The site on this LprI family lysozyme inhibitor, from an unclassified Methylomonas, posed a problem of mixed chemistry. Its helices exposed alanine, isoleucine and tyrosine among hydroxyl and charged groups, while the adjoining loops carried several carboxylates. A binder had to cover the nonpolar surface without stripping water from polar groups that it could not pair.

The target sequence, possibly one domain of the protein, was: MRALFFASLLFSYSRILLAESNCVVPNAHYEDIACAIEAFNSVEGQLNHTYKALFESMGSEDRAKLKEAQLAWVQFRDADTAFAYASSGEEGSLGALISTNHKLDITLERIKQLKGFAMDRTN

The starting binder was a nanobody: EVKLVESGGGLVQPGGSLRLSCAASGSTSGLKLMGWYRQTPGKQRDLVADITPSGKTNYGDSVKGRFTISRDNTKNTVYLQMNSLKPEDTAVYYCYGIDDYDELYWGQGTQVTVSS

Co-folded model of the target and the binder:
């Protein structure tokens, strides 16, 4: 269950050694599937960091509500990504590229939302 | 976890042929894409080819018509037949795979050298 949503950045040591990332990052829209996945893994790390910081700033009741919201969001993200793949009419690397770029976009949006909550809590 | 192991690299003269293999092991039932990238030292990696379990293929422009990717789903193995090889095909060829969770896996790489 938890593997669905809080997977850390997953550069295994051996995987990192095999390929250097030379990807261009012009607006978080990638033309290469390996670049898109690597970018998403980095952004997922940012999401997890942002979530953890917000979570740790709260009391137990607020933490439960934040956790429930984040779990629902992960389910939405995965379903919406699968729909983006299906609606593209593509399979293979093109379909994976479309869906990964979509997942990246909605994850960046979630980071912005969570940071907004954190800023509100400072005052 | 998925492990990918390439084989079949080597030295060949221009115009020659080589066949690469990539065997997948571990949690392989969820692999939705397998294929190859290649990289020359100091340069960006290039997509060479990939293939889905249903057999749909994609090729990089520089290899289209010369290379053929295929797969044996019962062995979780993909093959790259490389024909009409050119010196610019010289690179380390890395097998890659993507699972149903969009996790990216790389093999160790196999050297292909095309030289007179």
């Amino acid at each position: 269950m938890r593997a669905l949503f809080f997977a850390s950045l997953l550069f295994s040591y051996s995987r990192i050694l095999l390929a250097e990332s030379n990807c261009v990052v012009p607006n978080a829209h990638y033309e290469d599937i390996a670049c898109a996945i690597e970018a998403f893994n980095s952004v997922e790390g940012q999401l997890n960091h942002t979530y953890k910081a917000l979570f740790e700033s709260m009391g137990s009741e607020d933490r439960a509500k934040l956790k429930e919201a984040q779990l629902a969001w992960v389910q939405f993200r995965d379903a919406d990504t699968a729909f983006a793949y299906a609606s593209s009419g593509e399979e293979g690397s093109l379909g994976a590229l479309i869906s990964t770029n979509h997942k990246l976009d909605i994850t960046l949006e979630r980071i912005k939302q969570l940071k907004g909550f954190a800023m509100d809590r400072t005052n | 976890e998925v492990k990918l192991v390439e084989s079949g690299g080597g030295l060949v003269q221009p115009g020659g042929s080589l066949r690469l293999s990539c065997a997948a092991s571990g949690s392989t039932s969820g692999l939705k894409l397998m294929g190859w990238y290649r990289q020359t030292p100091g340069k960006q990696r290039d997509l060479v080819a990939d293939i889905t379990p249903s057999g749909k293929t994609n090729y990089g422009d520089s290899v289209k018509g010369r290379f053929t990717i295929s797969r044996d789903n019962t062995k979780n193995t993909v093959y790259l037949q490389m024909n009409s090889l050119k010196p610019e095909d010289t690179a380390v060829y890395y097998c890659y795979g993507i699972d149903d969770y969009d996790e990216l896996y790389w093999g160790q790489g196999t050297q292909v050298t095309v030289s007179s």

All structures and outcomes were computed rather than measured, with changes in binding read from how a structure prediction model scored each interface. Residues are numbered sequentially along each chain, not by an antibody scheme.

In the starting model, binder framework residues Y37 and R45 formed a hydrogen bond with target D32 and a salt bridge with target E38, respectively. CDR1 and CDR2 met target E91 to S93, while CDR3 covered target I33, A34 and I37.

The first design combined I98V and D102S in CDR3, and predicted affinity rose. The shorter V98 kept target I37 but left I33, while S102 exchanged a salt bridge with target K103 for hydrogen bonds to S99 and T100. The pose shifted, bringing binder K32 against target Y85, A96 and S99. A small hydroxyl may have suited this polar stretch of helix better than a carboxylate, although neither mutation was isolated. Both were carried forward.

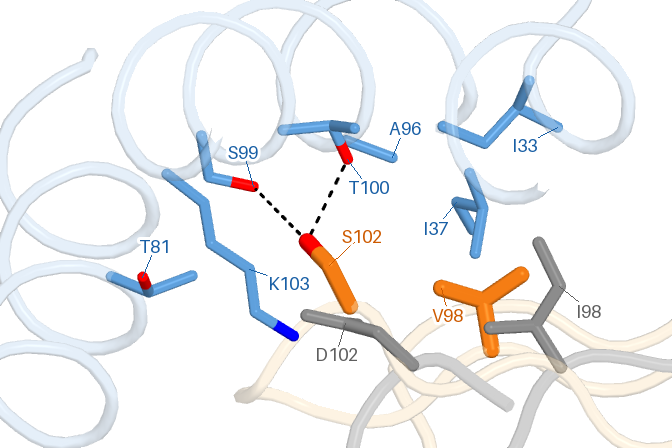
D102S and I98V near target I33, I37, S99, T100 and K103, with old side chains gray, new ones orange and target residues blue. Throughout, dashed lines are the polar contacts of just the one model drawn; the text follows the consensus of the predictions, so the two can differ.

T52S, in CDR2, came out ahead in the prediction and was retained. Serine preserved the hydrogen bond to target E91 with less packing against it, and binder K56 gained a salt bridge to target E90. Removing the methyl group perhaps let CDR2 settle more easily against this acidic loop.

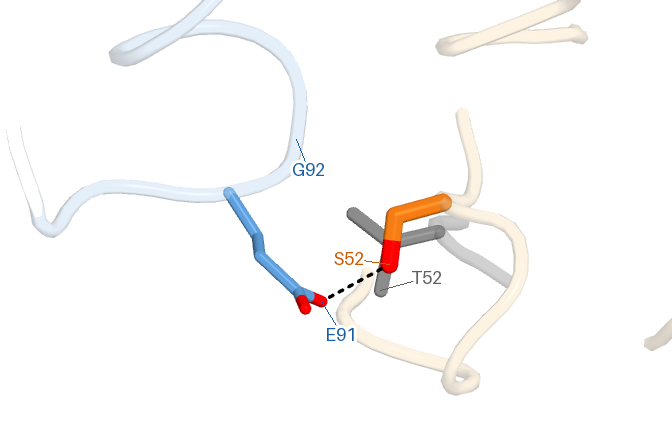
T52S beside target E91 and G92.

With D50Q in CDR2 and Y96V in CDR3, predicted binding was much weaker. Q50 turned a marginal contact with target S93 into a hydrogen bond, but V96 no longer reached target I33. Binder K32 also lost target A96 and S99, and the K56 salt bridge disappeared, suggesting a disturbance well beyond the mutated sites. Neither mutation was kept.

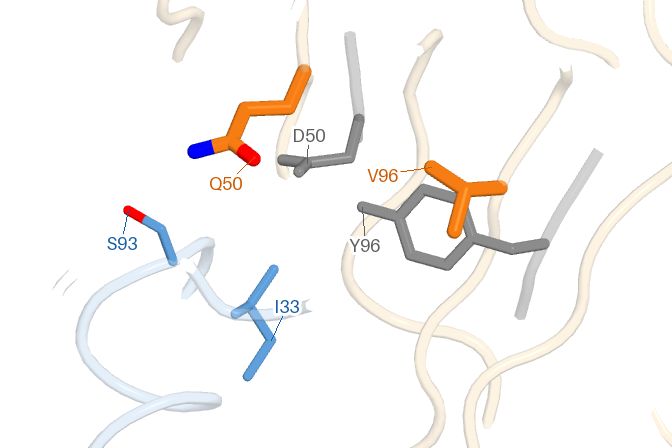
D50Q and Y96V with target I33 and S93.

K32S in CDR1 together with S54N in CDR2 was inferior by the score. N54 maintained the hydrogen bond to target E91 and added packing. S32, however, only grazed target Y85, whereas lysine had lain against Y85 and A96 and bonded to S99. A salt bridge from binder E103 to target K103 was also lost. Shortening position 32 was the likelier cause.

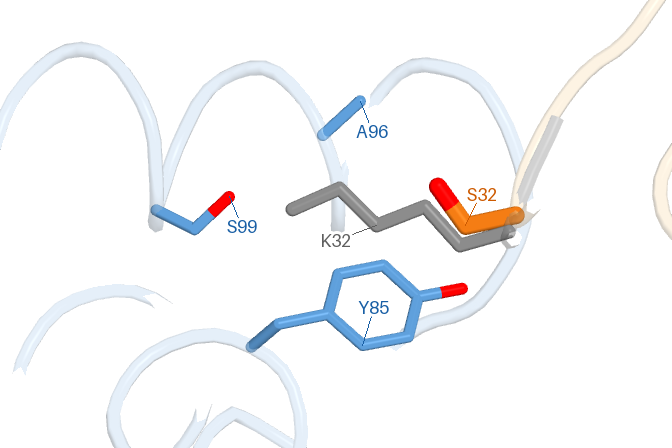
K32S opposite target Y85, A96 and S99.

The single mutation S102T was predicted to be deleterious. Threonine still rested on target T100, but its hydrogen bond went to target K103 instead, and binder E103 lost its salt bridge to that lysine. The added methyl group may have prevented the hydroxyl from taking the orientation available to serine.

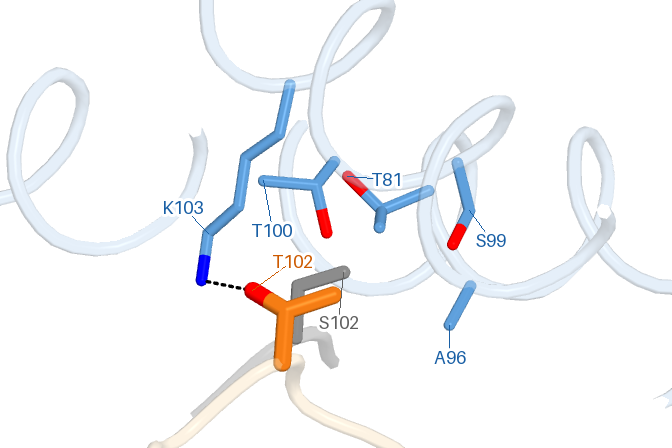
S102T among target S99, T100 and K103.

K32V left predicted affinity essentially unchanged, so the running best stood. Valine retained contact with target Y85 but not with A96 or S99, while binder Q44 gained a hydrogen bond to target N22. The positive charge at position 32 therefore seemed dispensable when nonpolar contact with the tyrosine remained.

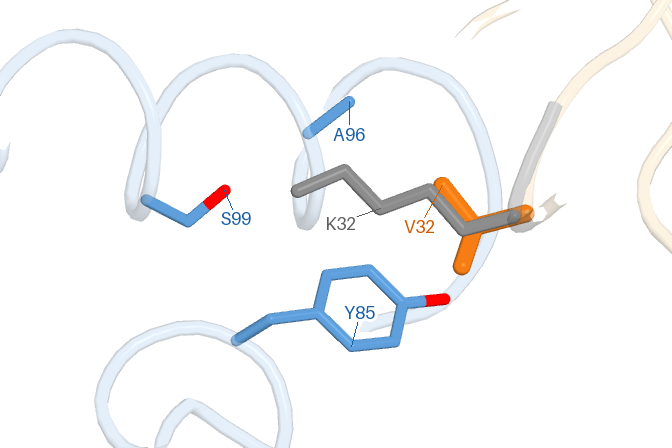
K32V facing target Y85, A96 and S99.

When L33F in CDR1 was paired with S52R, predicted affinity fell sharply. L33 had fitted against target G92 and S93, and S52 had bonded to the neighboring E91. The variant could not be placed reliably, so its contacts were unknown. Two enlarged side chains may have been too much for so close an approach to the target loop.

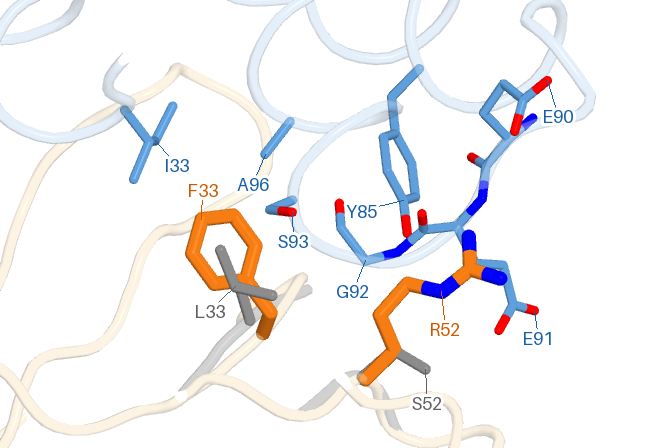
L33F and S52R, with the variant laid onto the earlier design's pose, near target E90 to S93.

The next design, S54R in CDR2 with Y101I in CDR3, was superior by the score and became the running best. R54 lay along target E91, and a backbone hydrogen bond replaced the one made by serine. I101 kept the contact with target D78 and the backbone bond to K103 but gave up A82, and the binder's E103 salt bridge was lost. Positive charge near an acidic loop may have helped, though the contacts did not clearly explain the gain.

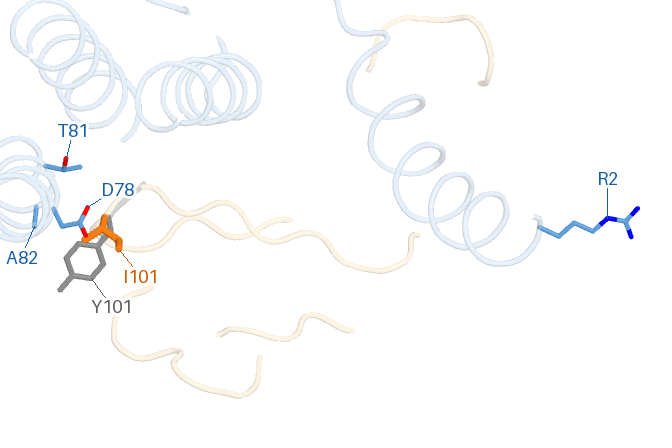
Y101I near target D78, T81 and A82.

S52G with Y96D came out far behind in the prediction. Glycine removed the hydroxyl that had bonded to target E91, and aspartate made no lasting contact where tyrosine had covered target I33. New packing by binder L33 and P53 evidently did not compensate. Either the missing hydrogen bond or a charge beside nonpolar surface could have been responsible.

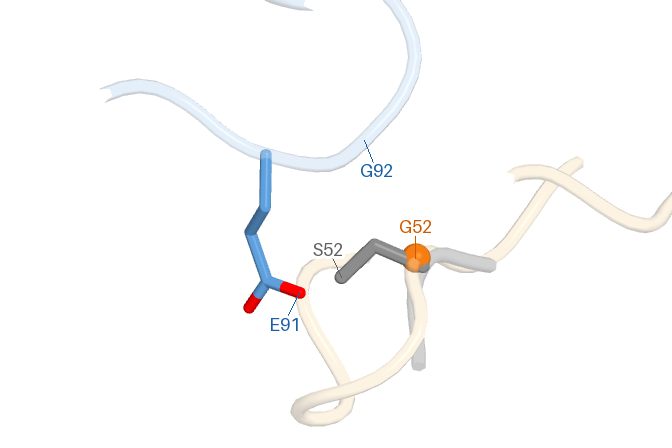
S52G near target E91 and G92, with the old binder laid onto the new pose.

Combining L33Q with I101H was predicted to be strongly deleterious, and no dependable pose emerged. Both mutations put polar groups in place of aliphatic ones, which had met target G92 and S93 from position 33 and target D78 from position 101. The cost of burying those groups was a possible explanation.

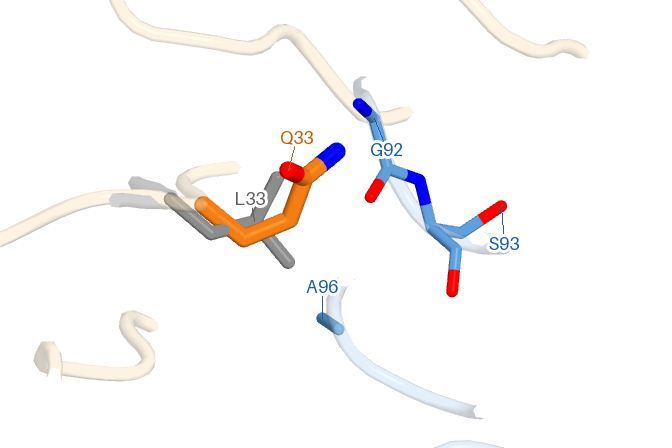
L33Q with target G92, S93 and A96.

D50E and S52R together gave far weaker predicted binding. In the running best, D50 only skimmed target S93, while S52 was bonded to and packed against target E91. The new complex was too uncertain to interpret. Arginine might seem a natural partner for glutamate, but this second setback with S52R suggested that space mattered more than charge there.

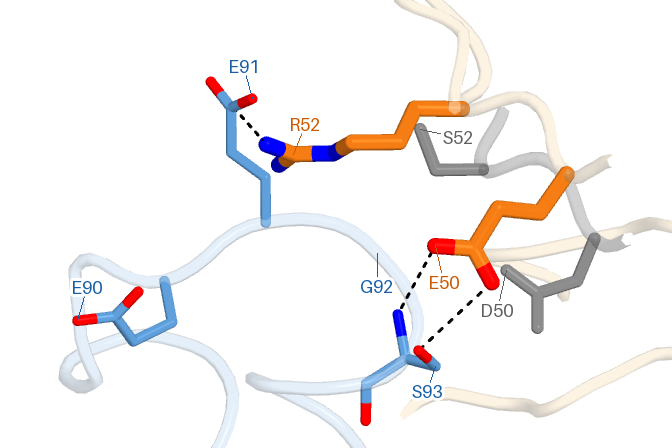
S52R and D50E beside target E90 to S93.

The design carrying D50Y and the CDR3 mutation L104T was greatly inferior by the score, again without a trustworthy pose. L104 had covered target A34 and I37, a hydrophobic patch that the shorter, more polar threonine would probably cover less well. Tyrosine also added bulk near target S93, and the two effects could not be separated.

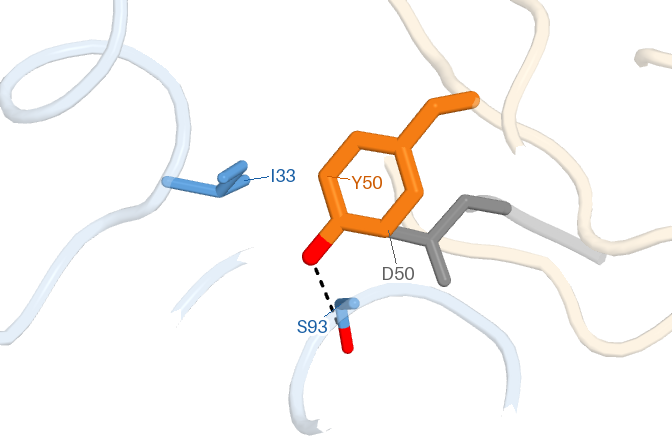
D50Y near target I33 and S93.

After G55F, V98Q and S102T were introduced together, predicted affinity fell steeply, and the binder's placement was unresolved. The mutations put a ring where CDR2 glycine had brushed target E91, an amide where valine had met target I37, and a methyl group beside target T100. Only S102T had been tested alone, and its smaller penalty suggested that at least one of the others contributed.

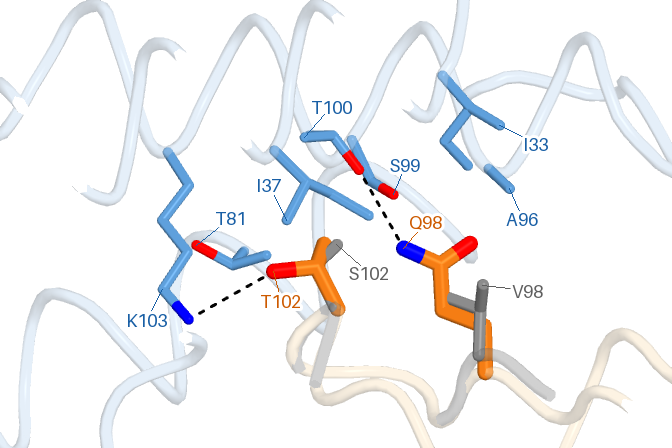
S102T and V98Q with target I33, I37, T100 and K103.

Y96L with S102D finished far behind the running best in the prediction. Leucine left target I33 and made only glancing contact with A34, while aspartate bonded to target T100 without the packing that serine had provided. Binder Y37 and R54 lost backbone-mediated hydrogen bonds to target A34 and E91, respectively, which pointed to a poorer fit across the site.

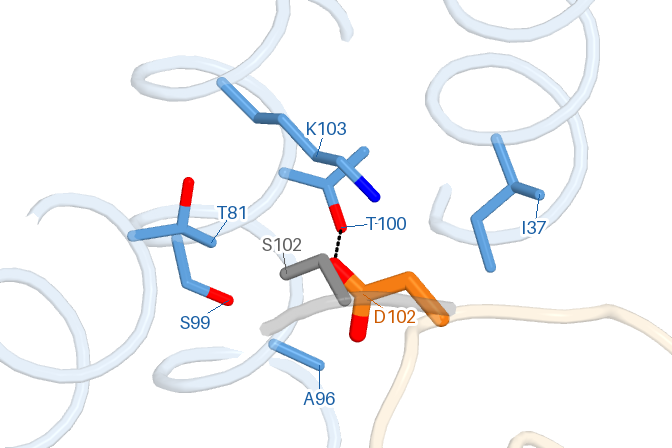
S102D near target S99, T100 and K103.

For I101T with S102P, predicted binding was much weaker. T101 preserved the backbone hydrogen bond to target K103 but no longer packed against D78. Proline touched target I37 and T100, yet had no hydroxyl to bond with the latter, and its ring may also have constrained CDR3 unfavorably.

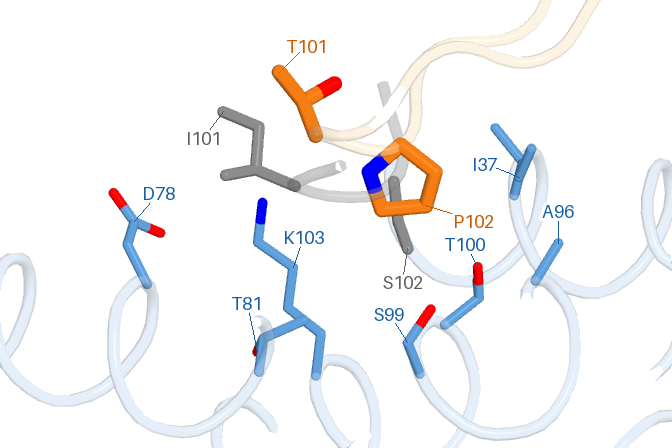
S102P and I101T with target I37, D78, T100 and K103.

The CDR3 pair D100E and S102T was predicted to be deleterious. The longer glutamate rested on target A82, which aspartate had scarcely reached. T102 lay against target S99 and T100 but again lacked the hydrogen bond to T100, and binder K32 lost target A96 and S99. The outcome resembled that of S102T alone, so it revealed little about D100E.

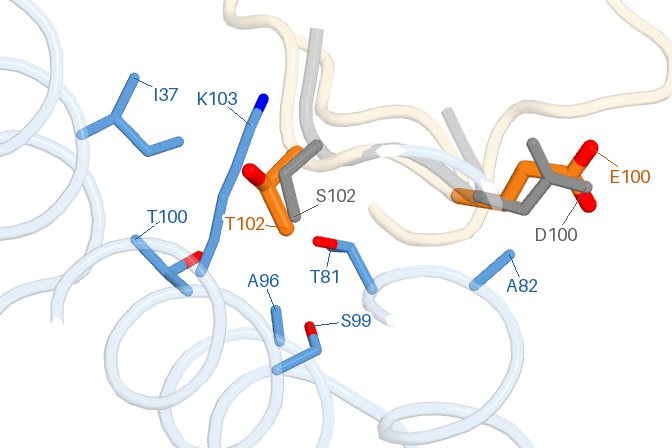
S102T and D100E near target A82, S99 and T100.

With K32I, D99T and D100E, predicted affinity rose, and all three entered the running best. Isoleucine gave up the hydrogen bond to target S99 but covered both Y85 and A96, where valine had reached only Y85. E100 again met target A82, and binder position 99 had no persistent contact before or after. A better hydrophobic fit at position 32 was plausible, but no single mutation could be credited.

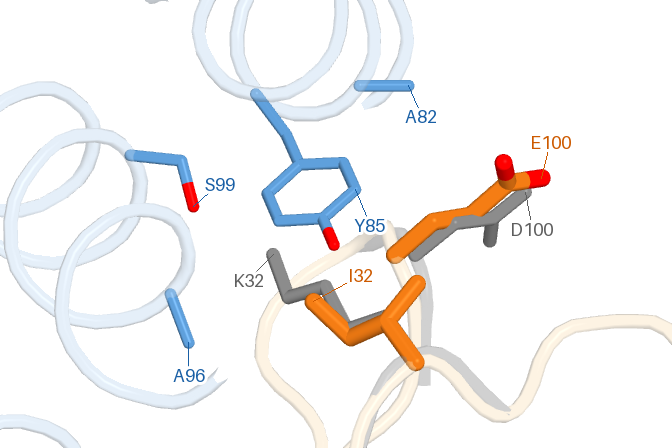
K32I and D100E with target A82, Y85, A96 and S99.

R54K, Y96V and I101F were jointly predicted to be neutral and were not adopted. K54 stayed against target E91 without the backbone hydrogen bond, and V96 lost target I33. However, F101 added target A82 to its contacts, and binder V98 took up contact with I33. These gains may have offset the losses, which would explain why removing Y96 was tolerated here.

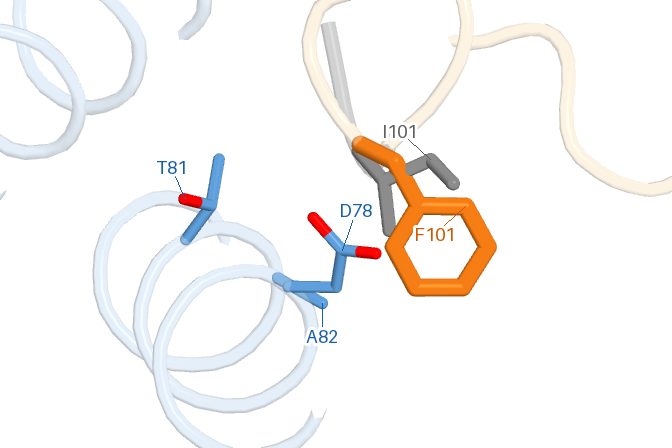
I101F beside target D78, T81 and A82.

I32D combined with S102D was far inferior by the score. Aspartate at binder position 32 abandoned target Y85 and A96, while D102 traded target T100 for the original salt bridge with K103. The pose shifted and, despite some new contacts, binder S52 and R54 loosened their hold on target E91, and E100 left target A82. The ion pair apparently could not offset these losses.

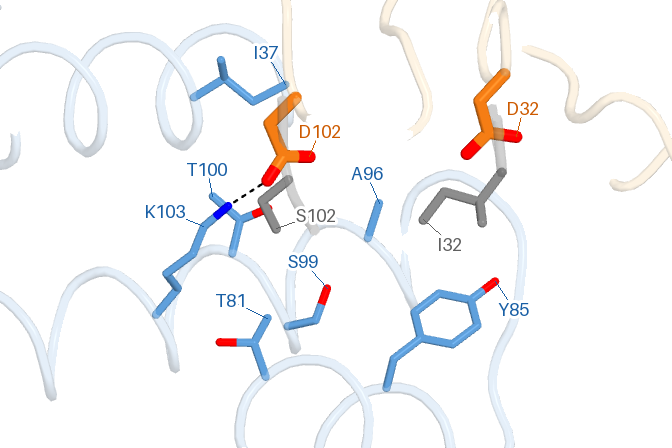
S102D and I32D near target Y85, A96, T100 and K103.

The best design overall thus carried K32I, T52S, S54R, I98V, D99T, D100E, Y101I and D102S. Its interface was modelled with confidence, and its predicted binding was far stronger than that of the starting nanobody.

Its sequence was: EVKLVESGGGLVQPGGSLRLSCAASGSTSGLILMGWYRQTPGKQRDLVADISPRGKTNYGDSVKGRFTISRDNTKNTVYLQMNSLKPEDTAVYYCYGVTEISELYWGQGTQVTVSS

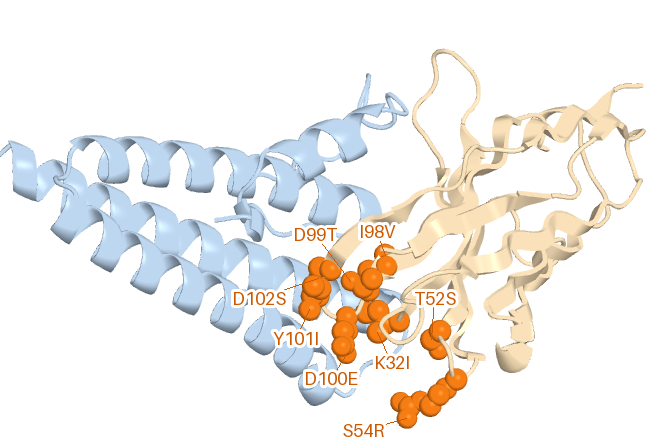
The final complex, with the target pale blue, the binder pale orange and side chains that differ from the start as orange spheres.

Taken together, the predictions favored nonpolar binder side chains over the target helices: I32 on target Y85 and A96, V98 and L104 on I37, L104 and W106 on A34, and Y96 or a neighbor on I33. Binder L33 fitted against target G92 and S93, and position 101 accommodated a sizeable hydrophobic residue against target D78 while its backbone bonded to K103. Framework Y37 and R45 retained their polar partners, target D32 and E38.

At binder positions 52 and 102 the predictions favored serine, small enough to approach target E91 and T100 closely and able to bond with them, whereas position 54 accepted a long basic side chain. They disfavored threonine at 102 and, on the weaker evidence of combined mutations, aspartate or proline there, arginine or glycine at 52, short polar residues at 32, larger residues at 50, and replacement of L33. Close fit and well-placed hydroxyl groups appeared to count for more at this site than additional salt bridges.